Scientist: The site on this anti-sigma factor antagonist from Bacillota is mostly helical, with greasy side chains lying among serine, threonine and lysine. How does an 81-residue minibinder cover the hydrophobic parts while accommodating their polar neighbors?

The target sequence is: MAFEIHSKVEDNLKIFPAGELDIYQSENFKNEVLSLYKENPMDIVFDFENLEYIDSTGLGALIFIYKSVYENNKVKIENVKPNIKKLFTITKLDTMFMIGD

The starting binder is: SLLRRRRIRREFRRRLEEIAESSADFEEFLERAKRLLRNNPKFRAFLLVVVAVAGAIASGDEELVEERLDAVENVELPEED

Modelled complex:
């Protein structure tokens, strides 16, 4: 299986997707993250170090997670690879997920 | 041609704005907008505008939706010849 989700509860809920976040994985990713958040209602930090690919469906799943969480907790994405960061910049989702230079 | 590209941008913006106004939430918007792209190859260059507008809808900011619809003007379209 090319896609995996690991998580860790620390000062925040850290989530480590690995592989490709596409149409085949986005629903499972969304449901898994929201299940983790329900059990651990705290700020979410995605670590994208091992995320190799994301498409529009994956971006949509992230927007859904943001909308489900934002009134009560922050959602941040870290360690975004340059080619993927470009997608966030072009869609202006970089400000939504606090992706810096 | 330049006129053709202007018509494509104008038509897409109109169709996308209509979808945004008639959708209950960003998920319905995204589904309908993706269907529009799937059925109309000439609009497929606008995929990232669709995502940007979906994000604005999810944020609940109507002025941001309008601003991101304007991004259609910045999308490179293939020239004919």
């Amino acid at each position: 299986m090319a896609f995996e989700i690991h998580s860790k509860v620390e000062d925040n809920l850290k989530i480590f997707p690995a592989g490709e976040l596409d149409i085949y994985q986005s629903e499972n990713f969304k449901n898994e993250v929201l299940s983790l958040y329900k059990e651990n209602p705290m700020d979410i930090v995605f670590d994208f170090e091992n995320l190799e690919y994301i498409d529009s469906t994956g971006l949509g799943a992230l927007i859904f997670i943001y909308k489900s969480v934002y009134e009560n907790n922050k959602v941040k994405i870290e360690n975004v690879k340059p080619n993927i960061k470009k997608l966030f910049t072009i869609t202006k989702l970089d400000t939504m997920f606090m992706i810096g230079d | 041609s330049l006129l053709r590209r202007r018509r494509i941008r104008r038509e897409f913006r109109r169709r996308l704005e209509e979808i945004a106004e008639s959708s209950a939430d960003f998920e319905e918007f995204l589904e309908r907008a993706k269907r529009l792209l799937r059925n109309n190859p000439k609009f497929r260059a606008f995929l990232l505008v669709v995502v940007a507008v979906a994000g604005a809808i999810a944020s609940g900011d109507e002025e941001l939706v309008e601003e991101r619809l304007d991004a259609v003007e910045n999308v490179e379209l293939p020239e004919e010849d």

Colleague: We can compare each variant with the current lead, the best design up to that point. All structures and outcomes here come from computation, with nothing measured experimentally. Residues are the binder's unless we assign them to the target.

Scientist: In helix 2, K34 hydrogen-bonds to target T57. What does K34L do?

Colleague: It is disfavored by the calculation, and no reliable binding pose emerges. Leucine cannot make that bond and may suit this polar spot poorly, though the cause is uncertain.

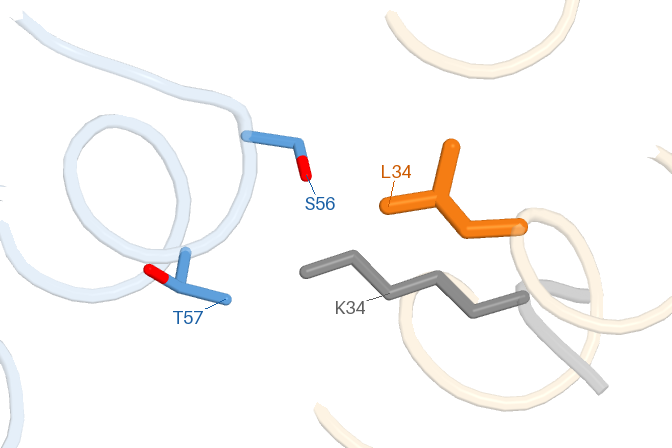
K34L near target S56 and T57, with the old side chain gray, the new one orange and target residues blue. Only one of the repeated predictions is pictured each time, with dashes for its possible hydrogen bonds; the text counts only contacts that most of the models share.

Scientist: A54, in helix 3, only grazes target I63. How about A54L?

Colleague: The calculation favors it, making it the current lead. L54 packs against target I63, probably filling space that alanine leaves empty. The gain comes despite the loss of the L48 contact with target I90 and of hydrogen bonds from K34 to target T57 and from the A58 backbone to target K67.

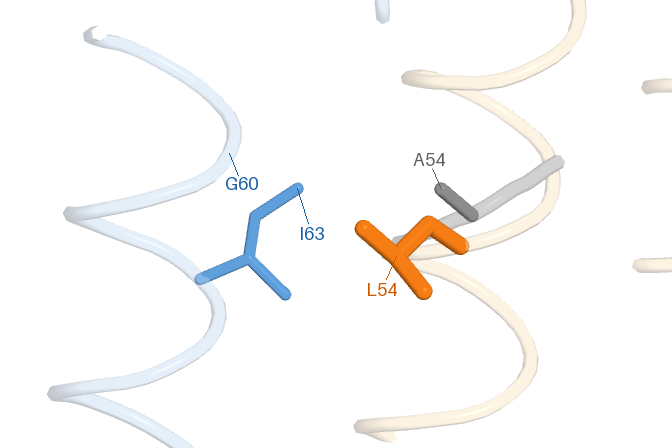
A54L beside target G60 and I63.

Scientist: One turn along, A58 rests against target K67. What happens with A58D?

Colleague: It is strongly disfavored, leaving no dependable pose. An acid beside a lysine sounds attractive, but aspartate may be crowded here, and it supports a helix less well than alanine.

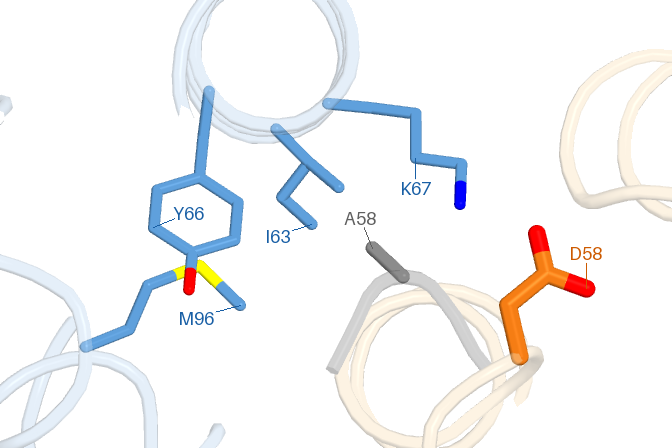
A58D laid onto the earlier design's pose, with target I63, Y66, K67 and M96.

Scientist: F26, in helix 2, lies against target I63, F64 and K67. And F26M?

Colleague: That is strongly favored and joins L54 in the current lead. M26 touches the same residues, and L48 regains target I90. A flexible methionine may follow this surface better than a rigid ring.

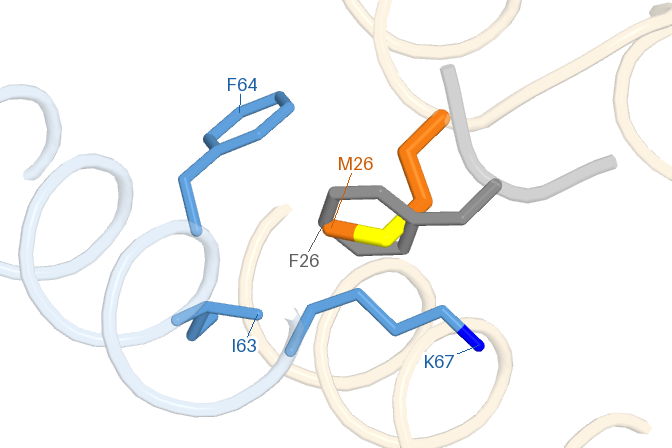
F26M with target I63, F64 and K67.

Scientist: L54 contacts target I63, and R68, in helix 4, contacts target K92. How does L54V+R68E fare?

Colleague: The calculation disfavors it heavily and cannot place the binder with confidence. Valine shortens a hydrophobic side chain while glutamate reverses a charge, and this pair alone cannot tell us which matters.

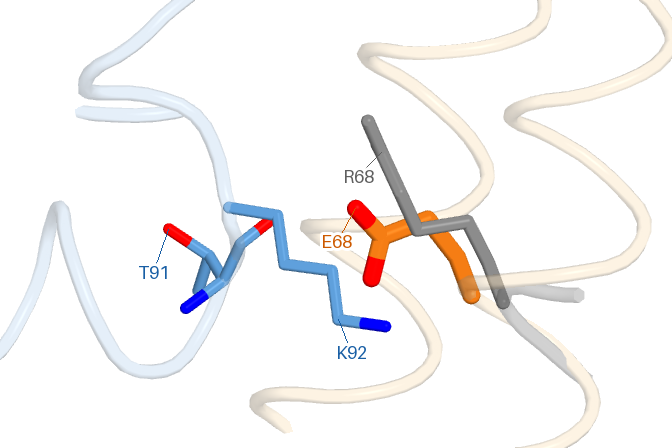
R68E near target T91 and K92, laid onto the earlier design's pose.

Scientist: L48, in helix 3, sits against target I90 and T91. What about L48M+R68K, which also changes that neighbor of target K92?

Colleague: It is strongly disfavored, with no trustworthy pose. Both edits preserve chemical class, so side-chain shape may matter at one position or both.

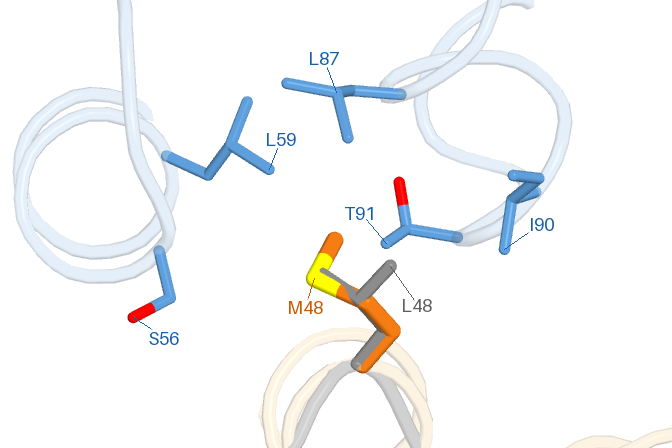
L48M laid onto the earlier design's pose, with target S56, L59, L87, I90 and T91.

Scientist: M26 spans target I63, F64 and K67, while E67 in helix 4 forms a salt bridge with target K92. What comes of M26F+E67D?

Colleague: This variant is disfavored by a wide margin. F26 keeps target I63 and F64 but misses target K67, L30 loses target F64, and D67 makes no lasting contact. Undoing F26M probably explains much of it, and aspartate may also be too short for the bridge.

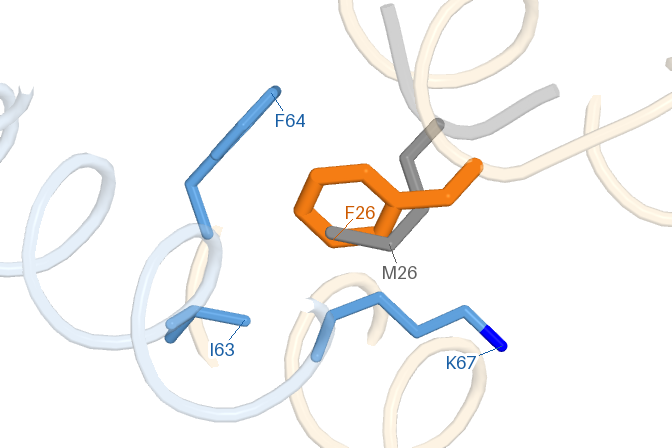
M26F beside target I63, F64 and K67.

Scientist: And L54V alone, where leucine meets target I63?

Colleague: Strongly disfavored, and the pose is unresolved, so this edit could by itself account for the L54V+R68E result. Valine has less reach and branches next to the backbone, which may spoil both the packing and the helix.

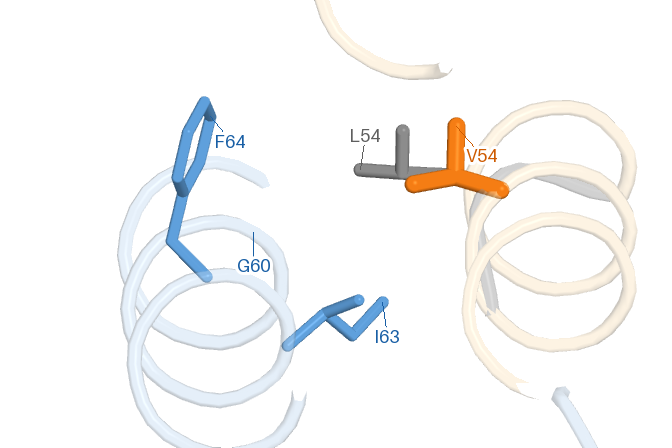
L54V with target G60, I63 and F64.

Scientist: E27 in helix 2 touches target F64, A58 touches target K67, and E67 pairs with target K92. What does E27L+A58L+E67Q give?

Colleague: The calculation strongly disfavors it and finds no convincing pose. Crowding at 58 or the loss of either negative charge could contribute, but the effects cannot be separated.

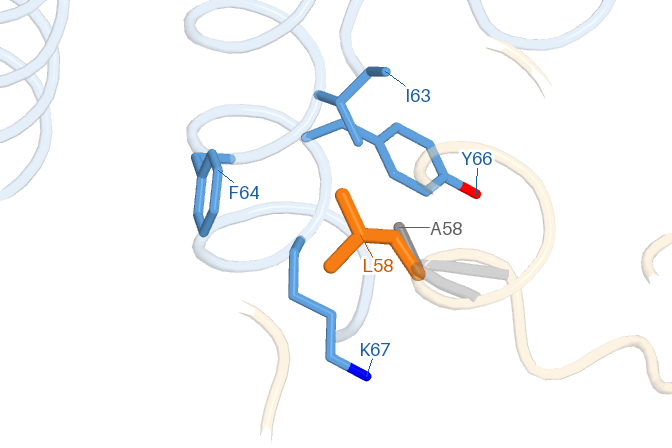
A58L laid onto the earlier design's pose, with target I63, F64, Y66 and K67.

Scientist: S59 in helix 3 just brushes target M96, and A71 in helix 4 has no consistent partner. How about S59I+A71E?

Colleague: It is favored, and both edits enter the current lead. I59 packs against target M96, while E71 lies along target K92 and forms a salt bridge with it. Hydrophobic burial, charge pairing or both may be responsible.

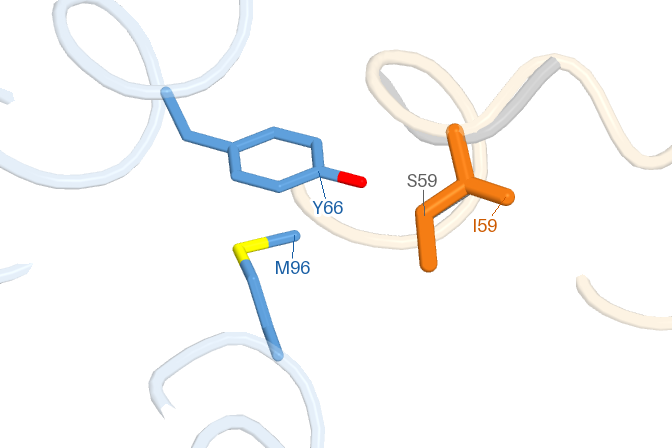
S59I near target Y66 and M96.

Scientist: V51, in helix 3, nestles among target S56, L59 and T91, and M26 still meets target I63, F64 and K67. What of M26F+V51Y?

Colleague: The pair is disfavored. F26 keeps those partners, but Y51 touches target S56 and G60, giving up target L59 and T91. L48 gains target L87, and L30 loses target F64. Tyrosine may be too large for valine's niche, yet phenylalanine at 26 is already a liability, so we cannot single out Y51.

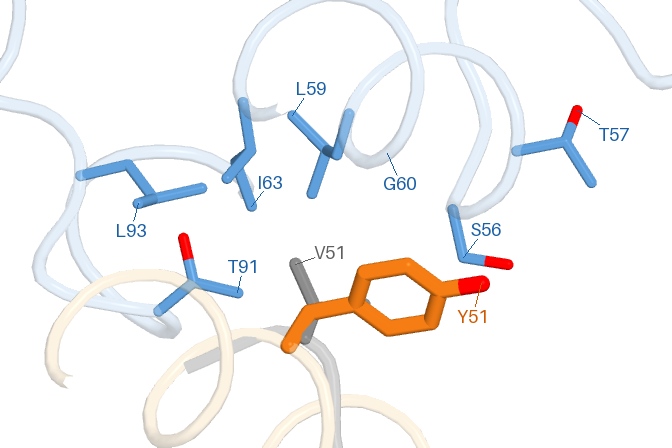
V51Y with target S56, T57, L59, G60, I63, T91 and L93.

Scientist: G55, in helix 3, makes glancing contact with target I63, L93 and M96, and R68 leans on target K92. Where does G55S+R68K land?

Colleague: It is heavily disfavored by the calculation. S55 packs against target I63 and K68 still meets target K92, so the contacts offer little explanation. A hydroxyl may be unwelcome in that greasy space, but R68K could also contribute.

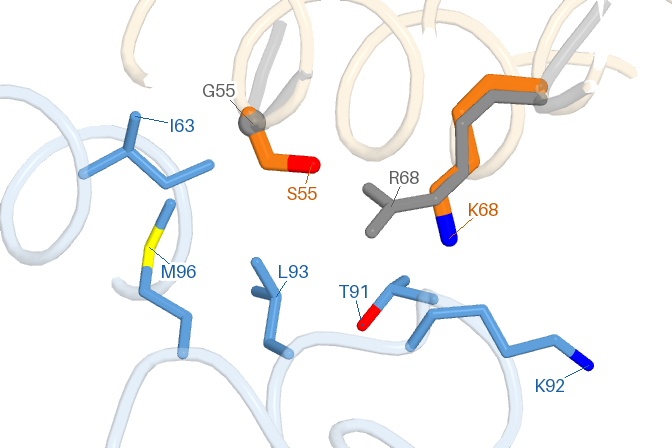
G55S+R68K with target I63, T91, K92, L93 and M96.

Scientist: L48 covers target I90 and T91, and L54 covers target I63. What happens with L48Q+L54N?

Colleague: The calculation strongly disfavors it, and no reliable complex results. Polar amides probably shed water at a cost that these largely hydrophobic surfaces cannot repay, though each edit's share is unknown.

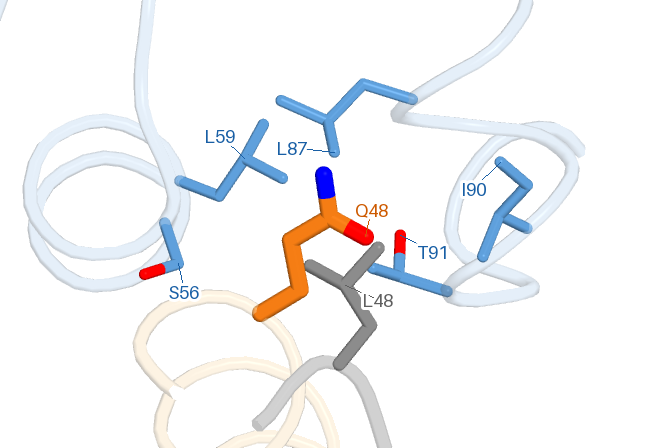
L48Q among target S56, L59, L87, I90 and T91.

Scientist: Take A58 again, against target K67. What does A58I do?

Colleague: It is strongly disfavored, with the binder's placement uncertain. Aspartate, isoleucine and, in combination, leucine all give this result, suggesting that there is little room at 58.

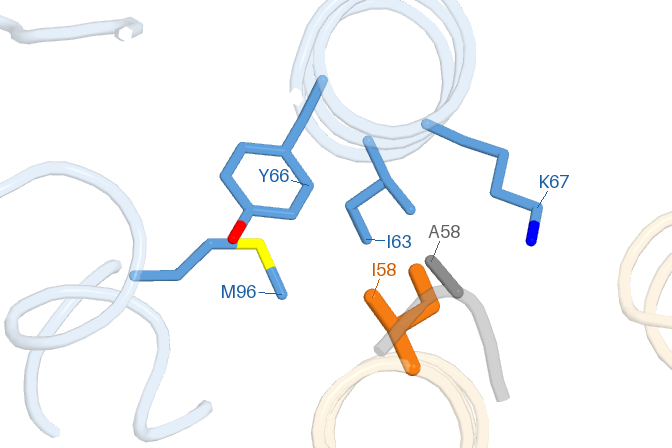
A58I near target I63, Y66, K67 and M96.

Scientist: A52, also in helix 3, touches target T91. And A52L?

Colleague: That is disfavored by a large margin and yields no credible pose. Alanine's methyl may already fill the gap, so leucine would push the surfaces apart.

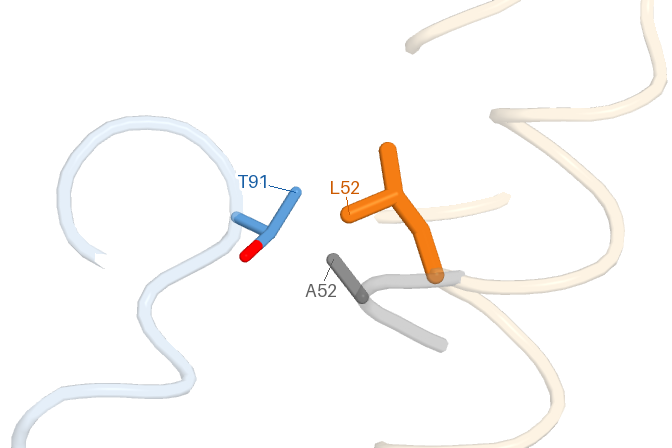
A52L beside target T91.

Scientist: L30 in helix 2 touches target F64, L47 in helix 3 touches target S56, and E71 bridges to target K92. How does L30Y+L47D+E71D compare?

Colleague: The calculation favors it, and all three edits pass into the current lead. Y30 packs against target F64, and D47 adds a hydrogen bond to its contact with target S56. D71 loses the bridge and only skims target I90. L48 gains target L87 and L54 gains target F64, while M26 loses target I63, A58 stops packing against target K67, and the charge of R68 comes close to target K92. Aromatic packing and the new hydrogen bond may outweigh the losses, but no edit is isolated.

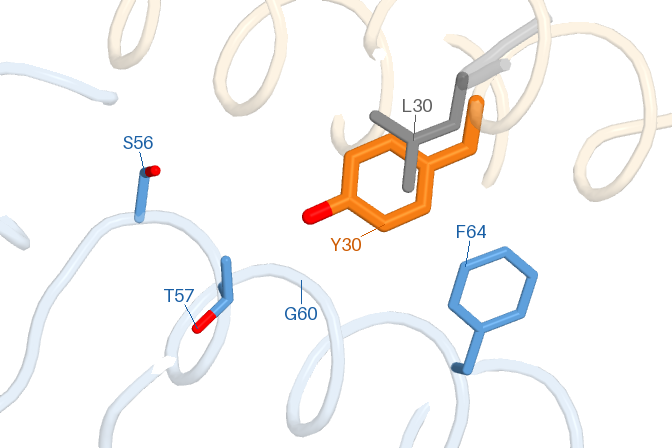
L30Y with target S56, T57, G60 and F64.

Scientist: So R68 lies against target K92, positive beside positive. What about R68M?

Colleague: The calculation is essentially indifferent, so R68 stays. M68 keeps the contact without the charge, while V51 loses target T91. Perhaps the repulsion is mild, or its relief is offset by the lost packing.

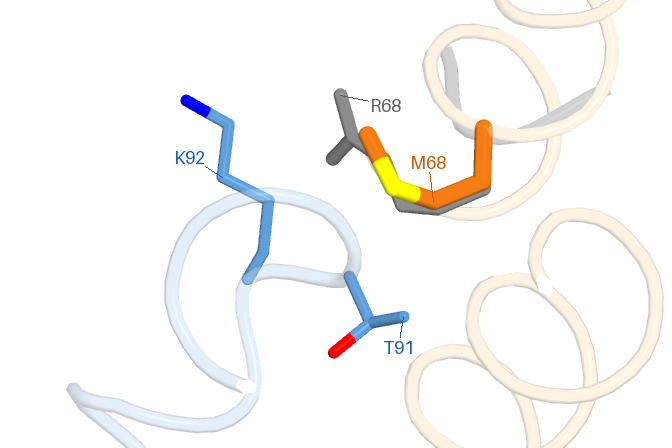
R68M near target T91 and K92.

Scientist: L54 now reaches both target I63 and F64. What does L54S give?

Colleague: It is disfavored. S54 hardly reaches target I63, and the A58 backbone loses its hydrogen bond to target K67, which is present in the current lead. M26 gains target I63, Y30 gains target G60, and K34 hydrogen-bonds to target S56, but these apparently do not replace leucine's packing.

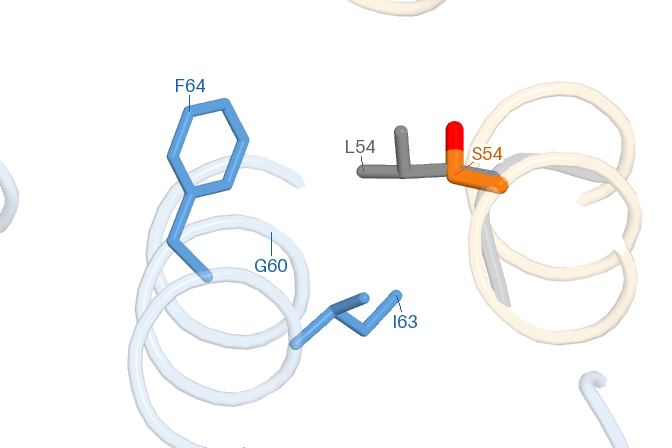
L54S with target G60, I63 and F64.

Scientist: Which design comes out best overall?

Colleague: The one carrying F26M+L30Y+L47D+A54L+S59I+A71D. It is strongly favored over the start, and its interface is predicted with confidence.

Its sequence is: SLLRRRRIRREFRRRLEEIAESSADMEEFYERAKRLLRNNPKFRAFDLVVVAVLGAIAIGDEELVEERLDDVENVELPEED

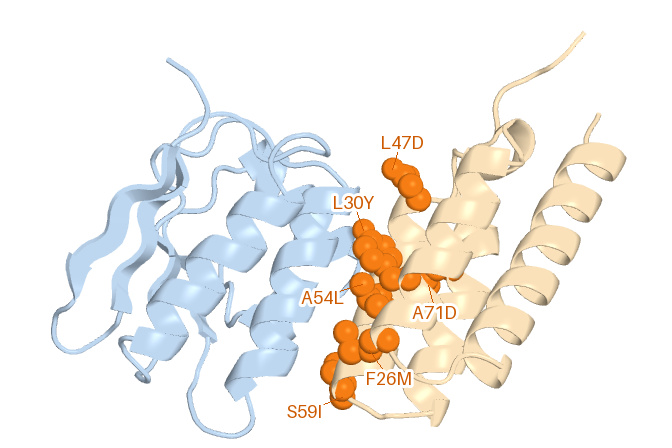
The whole final complex, with the target pale blue, the binder pale orange and side chains that differ from the start as orange spheres.

Scientist: What does this target want from a binder?

Colleague: The predictions favor a closely fitted hydrophobic face on helix 3: L48 against target S56, L87 and T91, V51 against target S56, L59 and T91, and leucine at 54 against target I63 and F64. Small residues belong alongside them, namely alanine at 52 and 58, and possibly glycine at 55. On helix 2, flexible methionine at 26 is preferred to phenylalanine beside target F64 and K67.

Around that core, the favored design offers an aromatic Y30 to target F64, a hydrogen-bonding D47 to target S56 and a hydrophobic I59 to target M96, though each is supported only in combination. Near target K92, arginine and methionine serve about equally at 68, and a salt bridge from 71 appears dispensable. For predicted binding, avoid enlarging 52 or 58, putting a short or polar side chain at 54, or replacing K34 with leucine.